# Side-chain substitutions in a minibinder against MltG

The binder covers an extended surface of the endolytic transglycosylase MltG from Tepidibacter: the N-terminal strand and its adjoining loop, a second stretch of strand, and one side of a nearby helix. Every binding outcome here, like every structure, comes from computation rather than experiment.

Target sequence: MNINTTIEDTKTPSEDNSKIAMQDVVYFQVKSGQSGAQVASNLEDLGLIESSQDFLAKLKELNLENSIKANTYKLKTELSIDEIISILTK

Starting minibinder, 69 residues: EEIEIEIEEDGRRIIFRVPRRRRERRRGKYYYYFRVRLEDGEELIFIVIIADDGSINIIRRNRRVRRRQ

Co-folded model of the target and the binder:
């Protein structure tokens, strides 16, 4: 079954109380050539992690900074940093 | 013109049509909001976010709480 969507209005969303607490899935795209720092920043902006610095530090600790594979990932909320790293580097 | 983005959600194909003309930009990213009404009357909100590096990220927000009675 196909569902076509319609773009809602163009108003900028306010900083309301529902921005991260209401999400349960993020379709997260990693493009070829993205740095670990860019991936970490995108994860933080989406609310999947609390700190891009902690994520990047963990990547460096594990020597996985260059092992992130380009793909589109379906990420559940409340995954730990370790779980997200495992998904992105498989 | 529009860019089509397709995802698969619980066996359903959902196609987002994102205009090439960027009308809203915040913190270096472009945000597009879509509402999808399911057959049972549930409404989902999808936020399509296009970053400066061209990556596309889609947040699904569940709005079940507002239909609770």
């Amino acid at each position: 079954m196909n569902i076509n969507t319609t773009i809602e209005d163009t108003k900028t969303p306010s900083e309301d109380n529902s921005k991260i607490a209401m999400q349960d899935v993020v379709y997260f795209q990693v493009k070829s050539g993205q740095s670990g720092a860019q991936v970490a920043s995108n994860l933080e902006d989406l609310g999947l992690i609390e700190s891009s610095q902690d994520f990047l530090a963990k990547l460096k600790e594990l020597n996985l900074e260059n092992s992130i594979k380009a793909n589109t990932y379906k990420l559940k909320t409340e995954l730990s940093i370790d779980e997200i790293i495992s998904i992105l580097t498989k | 013109e529009e860019i089509e983005i397709e995802i698969e959600e619980d066996g359903r194909r959902i196609i987002f049509r994102v205009p090439r003309r960027r009308r809203e930009r915040r913190r270096g990213k472009y945000y597009y909001y879509f509402r999808v009404r399911l057959e049972d009357g549930e409404e989902l909100i999808f936020i399509v976010i296009i970053a400066d590096d061209g990556s596309i990220n889609i947040i699904r927000r569940n709005r079940r709480v507002r239909r609770r009675q």

Binder strand 2 pairs with the target's N-terminal strand around Ile3, and binder strand 6 runs along target residues Met22 to Gln29. Below, residues belong to the binder unless identified as the target's. Each candidate is built on and compared with the baseline, the best design so far.

## Arg35Met and Arg60Lys

Arg35, in strand 4, forms a salt bridge with target Glu8. Arg60, in strand 6, forms one with target Asp24 and pairs its backbone with target Val25.

The variant is predicted to lose affinity and is set aside. No reliable binding position emerges. Methionine removes a charge and lysine offers fewer hydrogen bonds than arginine, so either substitution could be responsible.

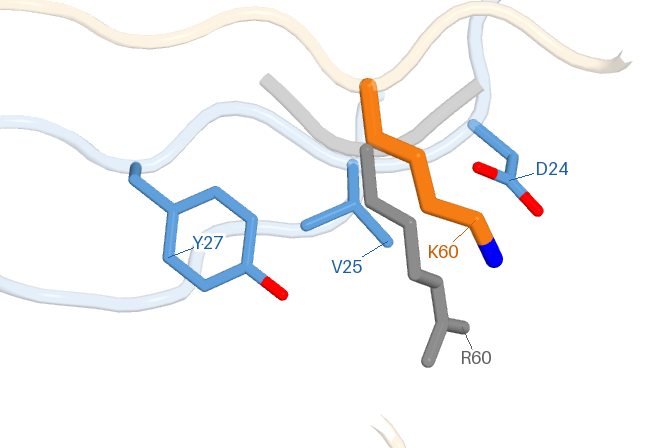
Arg60Lys beside target Asp24, Val25 and Tyr27, with the old side chain gray, the new one orange and target residues blue. Only one of the repeated predictions is pictured each time, with dashes for its possible hydrogen bonds; the text goes by what most predictions agree on, which may be fewer bonds.

## Glu9Asp and Arg67Leu

Glu9, in strand 1, hydrogen-bonds to target Tyr27. Arg67 lies in a loop with no lasting target contact.

Predicted affinity increases, and both substitutions enter the baseline. Asp9 keeps the hydrogen bond and also rests against the tyrosine, while Leu67 stays clear of the target. The shorter acid may fit more snugly, though its contribution is not isolated.

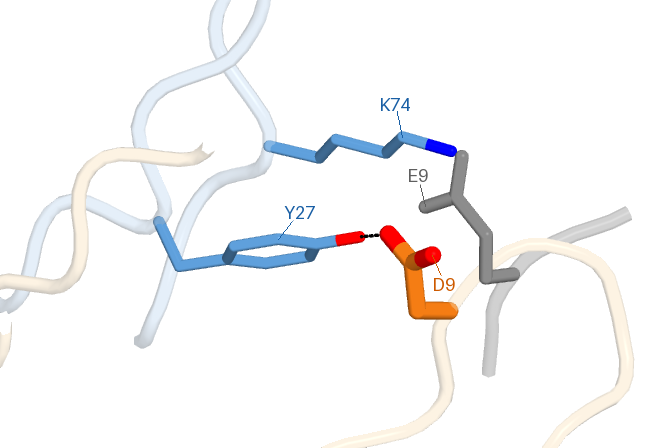
Glu9Asp with target Tyr27 and Lys74.

## Glu8Leu and Ile59Glu

Glu8, in strand 1, only grazes target Tyr27. Ile59, in strand 6, lies against target Gln23, Val26 and Leu46.

These substitutions severely compromise predicted affinity and are dropped. The binder cannot be placed with confidence. A charge pressed against valine and leucine is the likelier cause, since it would shed water without finding a partner, but Leu8 may contribute.

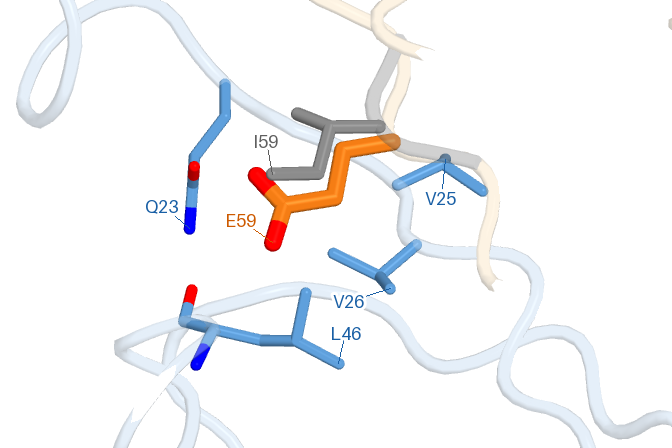
Ile59Glu, overlaid on the baseline pose, with target Gln23, Val25, Val26 and Leu46.

## Arg13Tyr and Ile58Met

Arg13, in strand 2, lightly brushes target Ile3 in this baseline. Ile58, in strand 6, meets target Tyr27 through both backbone hydrogen bonds and side-chain contact.

The pair renders the binder less sticky in the model and is not kept. The binding position becomes uncertain. Replacing a branched, strand-favoring isoleucine with flexible methionine may loosen the pairing, although Tyr13 cannot be excluded.

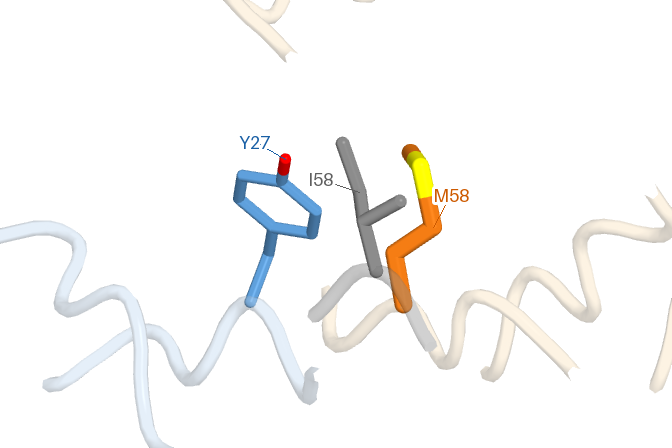
Ile58Met beside target Tyr27.

## Arg12Glu and Val36Ile

Arg12 in strand 2 and Val36 in strand 4 both rest against target Ile3.

This candidate is expected to lose affinity, so the baseline stands. Glu12 only skims target Met1 and Ile3, and Ile36 has no persistent contact. Farther away, Arg60 loses its salt bridge with target Asp24. Poorer coverage of the hydrophobic target Ile3 may account for part of the decline.

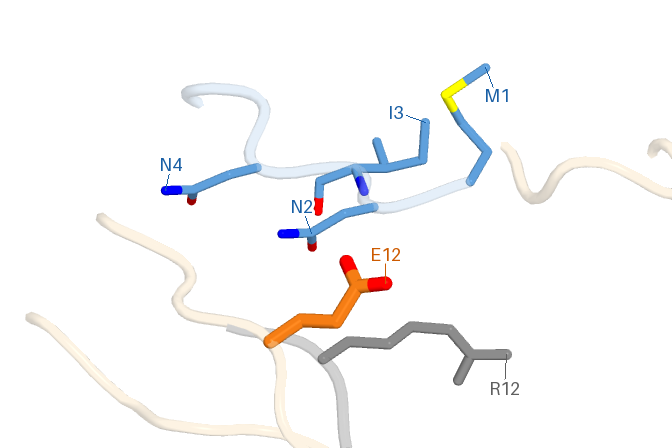
Arg12Glu with target Met1, Asn2, Ile3 and Asn4.

## Arg60Gln and Arg61Ala

Arg60 pairs its backbone with target Asp24 and Val25 and forms a salt bridge with the former, though it sits near the like-charged target Lys74. Arg61 lies against target Met22.

Computed affinity decreases sharply, and neither substitution is retained. No dependable pose remains. Removing a charge and a long contacting side chain together probably weakens the hold of strand 6.

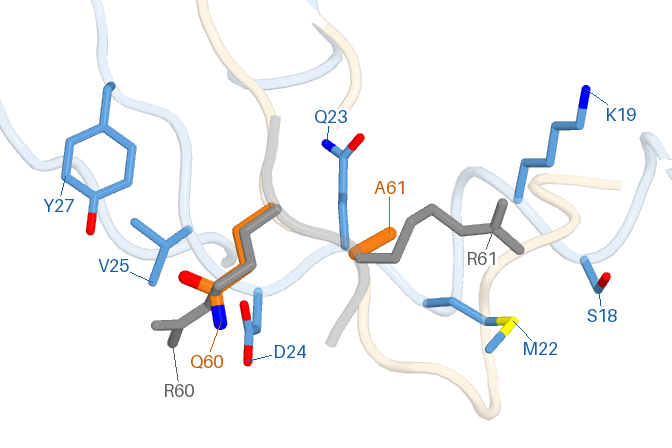
Arg60Gln and Arg61Ala, overlaid on the baseline pose, with target Met22 to Val25 and Tyr27.

## Glu8Gly and Ile56Phe

Glu8 makes only marginal contact with target Tyr27. Ile56, in strand 6, hydrogen-bonds through its backbone to target Gln29.

The combination reduces predicted affinity and is discarded. Gly8 has no stable contact. Phe56 adds backbone pairing with target Gln29 and lies against it and target Thr72. However, Ile7 and Asp9 lose their hold on target Tyr27, which Ile5 and Arg60 now touch. Glycine, a poor strand former, may unsettle strand 1 enough to outweigh the gains.

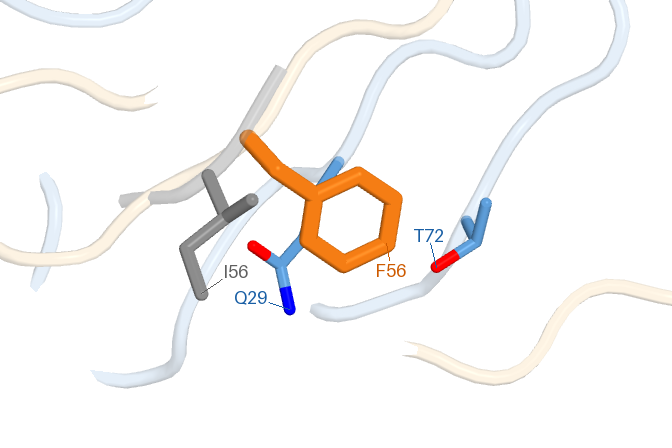
Ile56Phe with target Gln29 and Thr72.

## Asn57Phe

Asn57, in strand 6, touches target Phe28 and Leu46 and hydrogen-bonds to the backbone of target Gln29.

Asn57Phe makes the binder stickier in the model and joins the baseline. The ring gives up the hydrogen bond but contacts target Phe28, Asn42 and Leu46, while Ser55 gains a hydrogen bond to target Gln34. An aromatic side chain likely covers this largely nonpolar patch between strand and helix better than a small amide.

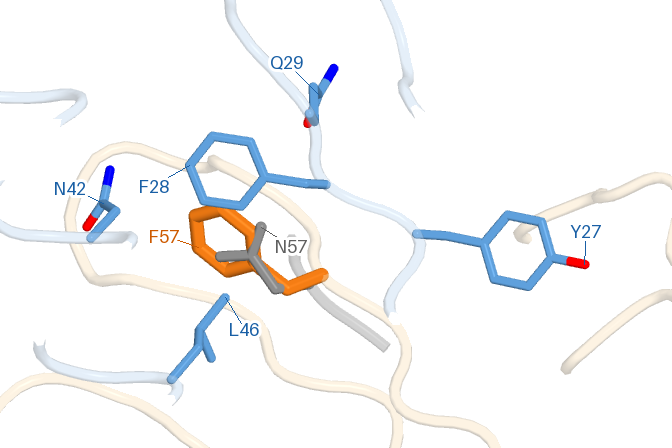
Asn57Phe with target Tyr27, Phe28, Gln29, Asn42 and Leu46.

## Pro19Ile and Ile59Thr

Pro19, in strand 2, has no consistent target contact in this baseline. Ile59 touches target Gln23 and Val26.

The variant is predicted to bind more weakly and is not adopted. Ile19 grazes target Ile7, and Thr59 keeps both neighbors, so the contacts do not explain the loss. As with Glu59, added polarity may suit this site poorly, but neither substitution is tested alone.

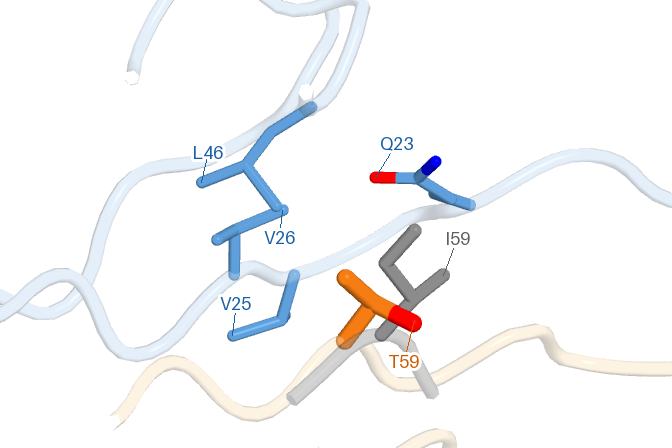
Ile59Thr with target Gln23, Val25, Val26 and Leu46.

## Ala51Leu

Ala51, in strand 5, makes no sustained contact with the target.

Predicted affinity falls steeply, and alanine stays. Leu51 reaches target Asn42, but the binder shifts. Lys29 loses its hydrogen bond to target Asn42 and its salt bridge with target Asp45, and Ile56 loses its bond to target Gln29. The larger side chain appears to wedge the binder out of position against the helix.

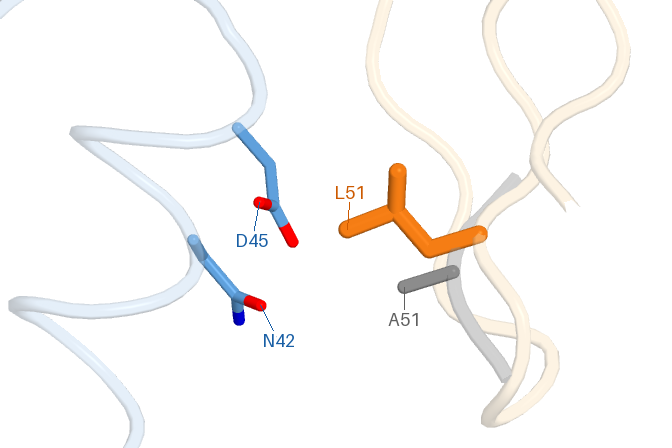
Ala51Leu with target Asn42 and Asp45.

## Asp10Asn and Arg12Leu

Asp10, in a loop, forms a salt bridge with target Lys74. Arg12 rests against target Ile3.

The substitutions compromise modelled affinity and are left behind. Asn10 loses its partner, while Leu12 contacts target Met1 as well as Ile3. The salt bridge to target Asp24 passes from Arg60 to Arg61, and Arg60 loses its backbone pairing with that residue. This disturbance of strand 6 may outweigh the added hydrophobic contact.

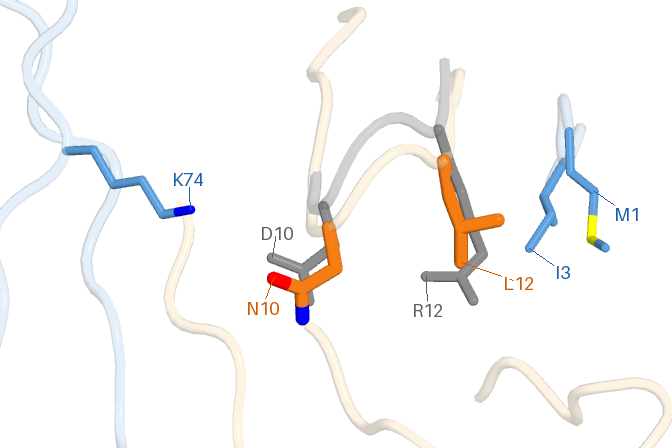
Arg12Leu and Asp10Asn with target Met1, Ile3 and Lys74.

## Arg35Pro

In the current baseline, Arg35 only brushes target Thr6.

Proline leaves the binder about as sticky in the model, and the baseline is unchanged. Pro35 skims target Glu8. Small gains at target Met1, Ile3 and Pro13 accompany losses that include the Asp10 salt bridge. Tolerance of proline suggests that this position contributes little.

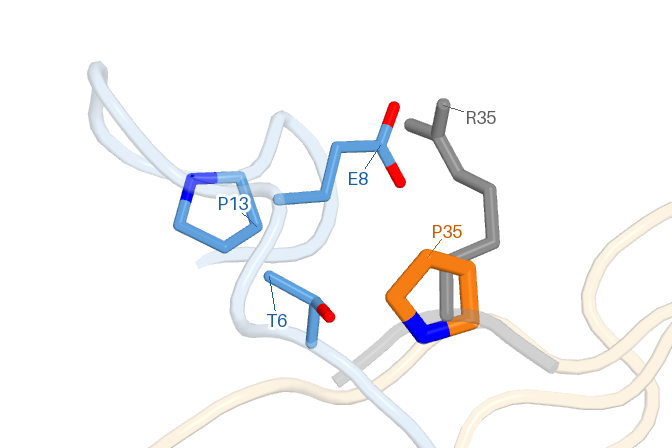
Arg35Pro with target Thr6, Glu8 and Pro13.

## Arg60Tyr

Arg60 contacts target Asp24 and Val25, forming a salt bridge with the aspartate, and remains close to target Lys74.

The variant is expected to lose affinity, so arginine remains. Tyr60 keeps the backbone pairing with target Val25 and leans on target Tyr27, but the pose shifts. Arg61 takes over target Asp24, and Asp9 no longer rests against target Tyr27. With lysine and glutamine also faring poorly in paired substitutions, arginine's particular reach and hydrogen bonding probably matter here.

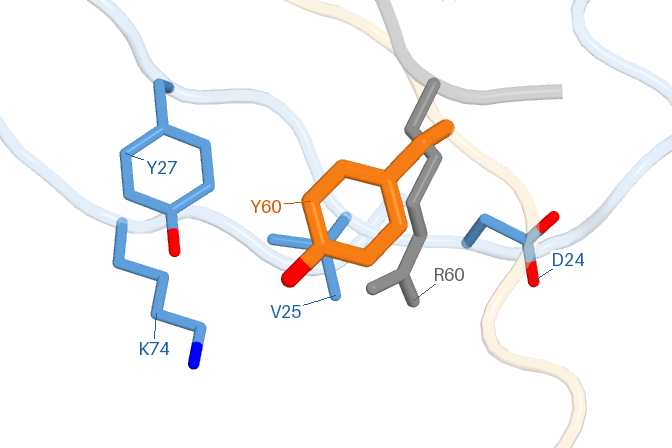
Arg60Tyr with target Asp24, Val25, Tyr27 and Lys74.

## Ile14Leu and Ile15Val

In strand 2, Ile14 lightly touches target Ile3 and Thr5, and Ile15 pairs its backbone with both.

Predicted affinity is roughly maintained, and the pair is not carried forward. Leu14 has no lasting contact, and Val15 merely grazes target Thr5. The contacts do not explain why losing this pairing costs so little.

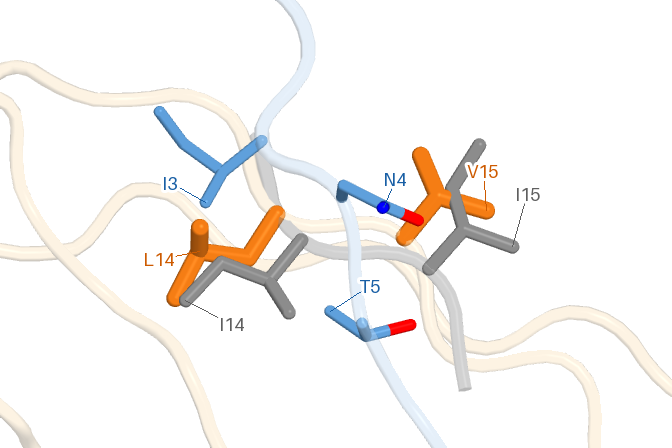
Ile15Val and Ile14Leu with target Ile3, Asn4 and Thr5.

## Asp10Glu and Arg35Lys

Asp10 holds its salt bridge with target Lys74, and Arg35 sits at the fringe of target Thr6.

These substitutions largely spare computed affinity, and the baseline stays. Glu10 has no stable contact, and Lys35 brushes target Glu8. As with Arg35Pro, the salt bridge to target Lys74 disappears without evident cost, suggesting that it is dispensable.

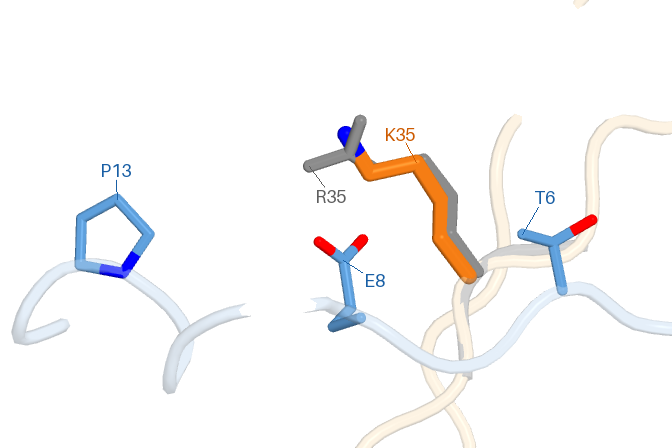
Arg35Lys with target Thr6, Glu8 and Pro13.

## Ser55Thr and Arg63Tyr

These positions lie toward opposite ends of strand 6. Ser55 hydrogen-bonds to target Gln34, and Arg63 has only slight contact with target Met22.

The pair renders the binder stickier in the model and enters the baseline. Thr55 keeps the hydrogen bond and adds contact with target Gln29 and Lys31. Tyr63 rests against target Lys19 and Ala21, Arg61 gains contact with target Ala21 and Gln23, and Arg64 pairs its backbone with target Ile20. A longer paired strand is a plausible explanation, though the two substitutions cannot be separated.

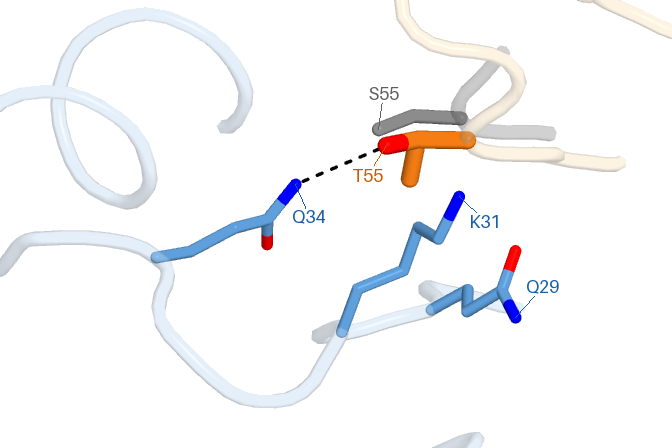
Ser55Thr with target Gln29, Lys31 and Gln34.

## Lys29Arg

Lys29, in strand 4, hydrogen-bonds to target Asn42 and forms a salt bridge with target Asp45.

The variant is predicted to keep about the same affinity, and lysine is retained. Arg29 reproduces both interactions, so either long, positive side chain appears to serve.

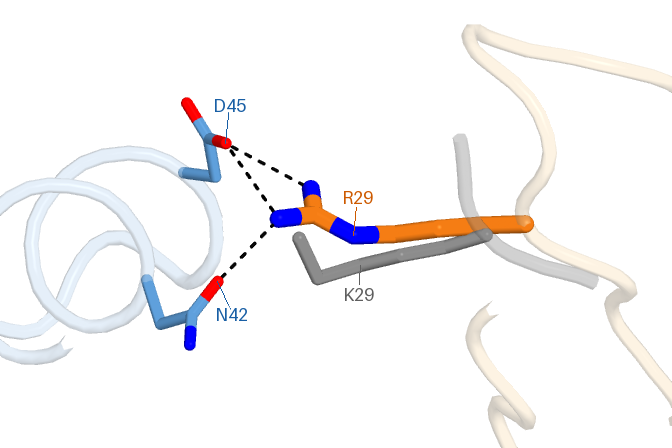
Lys29Arg with target Asn42 and Asp45.

## Final design

The best design overall carries Glu9Asp, Ser55Thr, Asn57Phe, Arg63Tyr and Arg67Leu. It is predicted to bind far better than the start, with a confidently modelled interface.

Final sequence: EEIEIEIEDDGRRIIFRVPRRRRERRRGKYYYYFRVRLEDGEELIFIVIIADDGTIFIIRRNYRVRLRQ

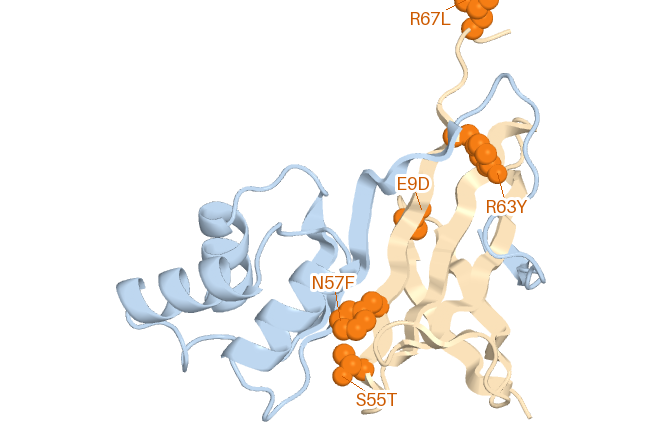
The final complex, with the target pale blue, the binder pale orange and side chains that differ from the start as orange spheres.

## What the target asks of a binder

The predictions favor an interface built on strand 6, paired along target Ile20 to Gln29. The clearest preferences are an aromatic residue at binder position 57, covering target Phe28 and Leu46, and arginine at 60, facing target Asp24. Evidence from paired substitutions also supports isoleucine at 58 and 59, threonine at 55 and tyrosine at 63.

Beyond that strand, the models favor a short acid at binder position 9 against target Tyr27, a positive side chain at 29 for target Asn42 and Asp45, and Arg12 and Val36 around target Ile3. Positions 10, 14, 15 and 35 tolerate some change. The predictions argue against bulk at 51 and, less directly, against polarity at 59 and glycine at 8. New contacts tend not to pay when they displace those already holding strand 6, target Tyr27 or the target helix.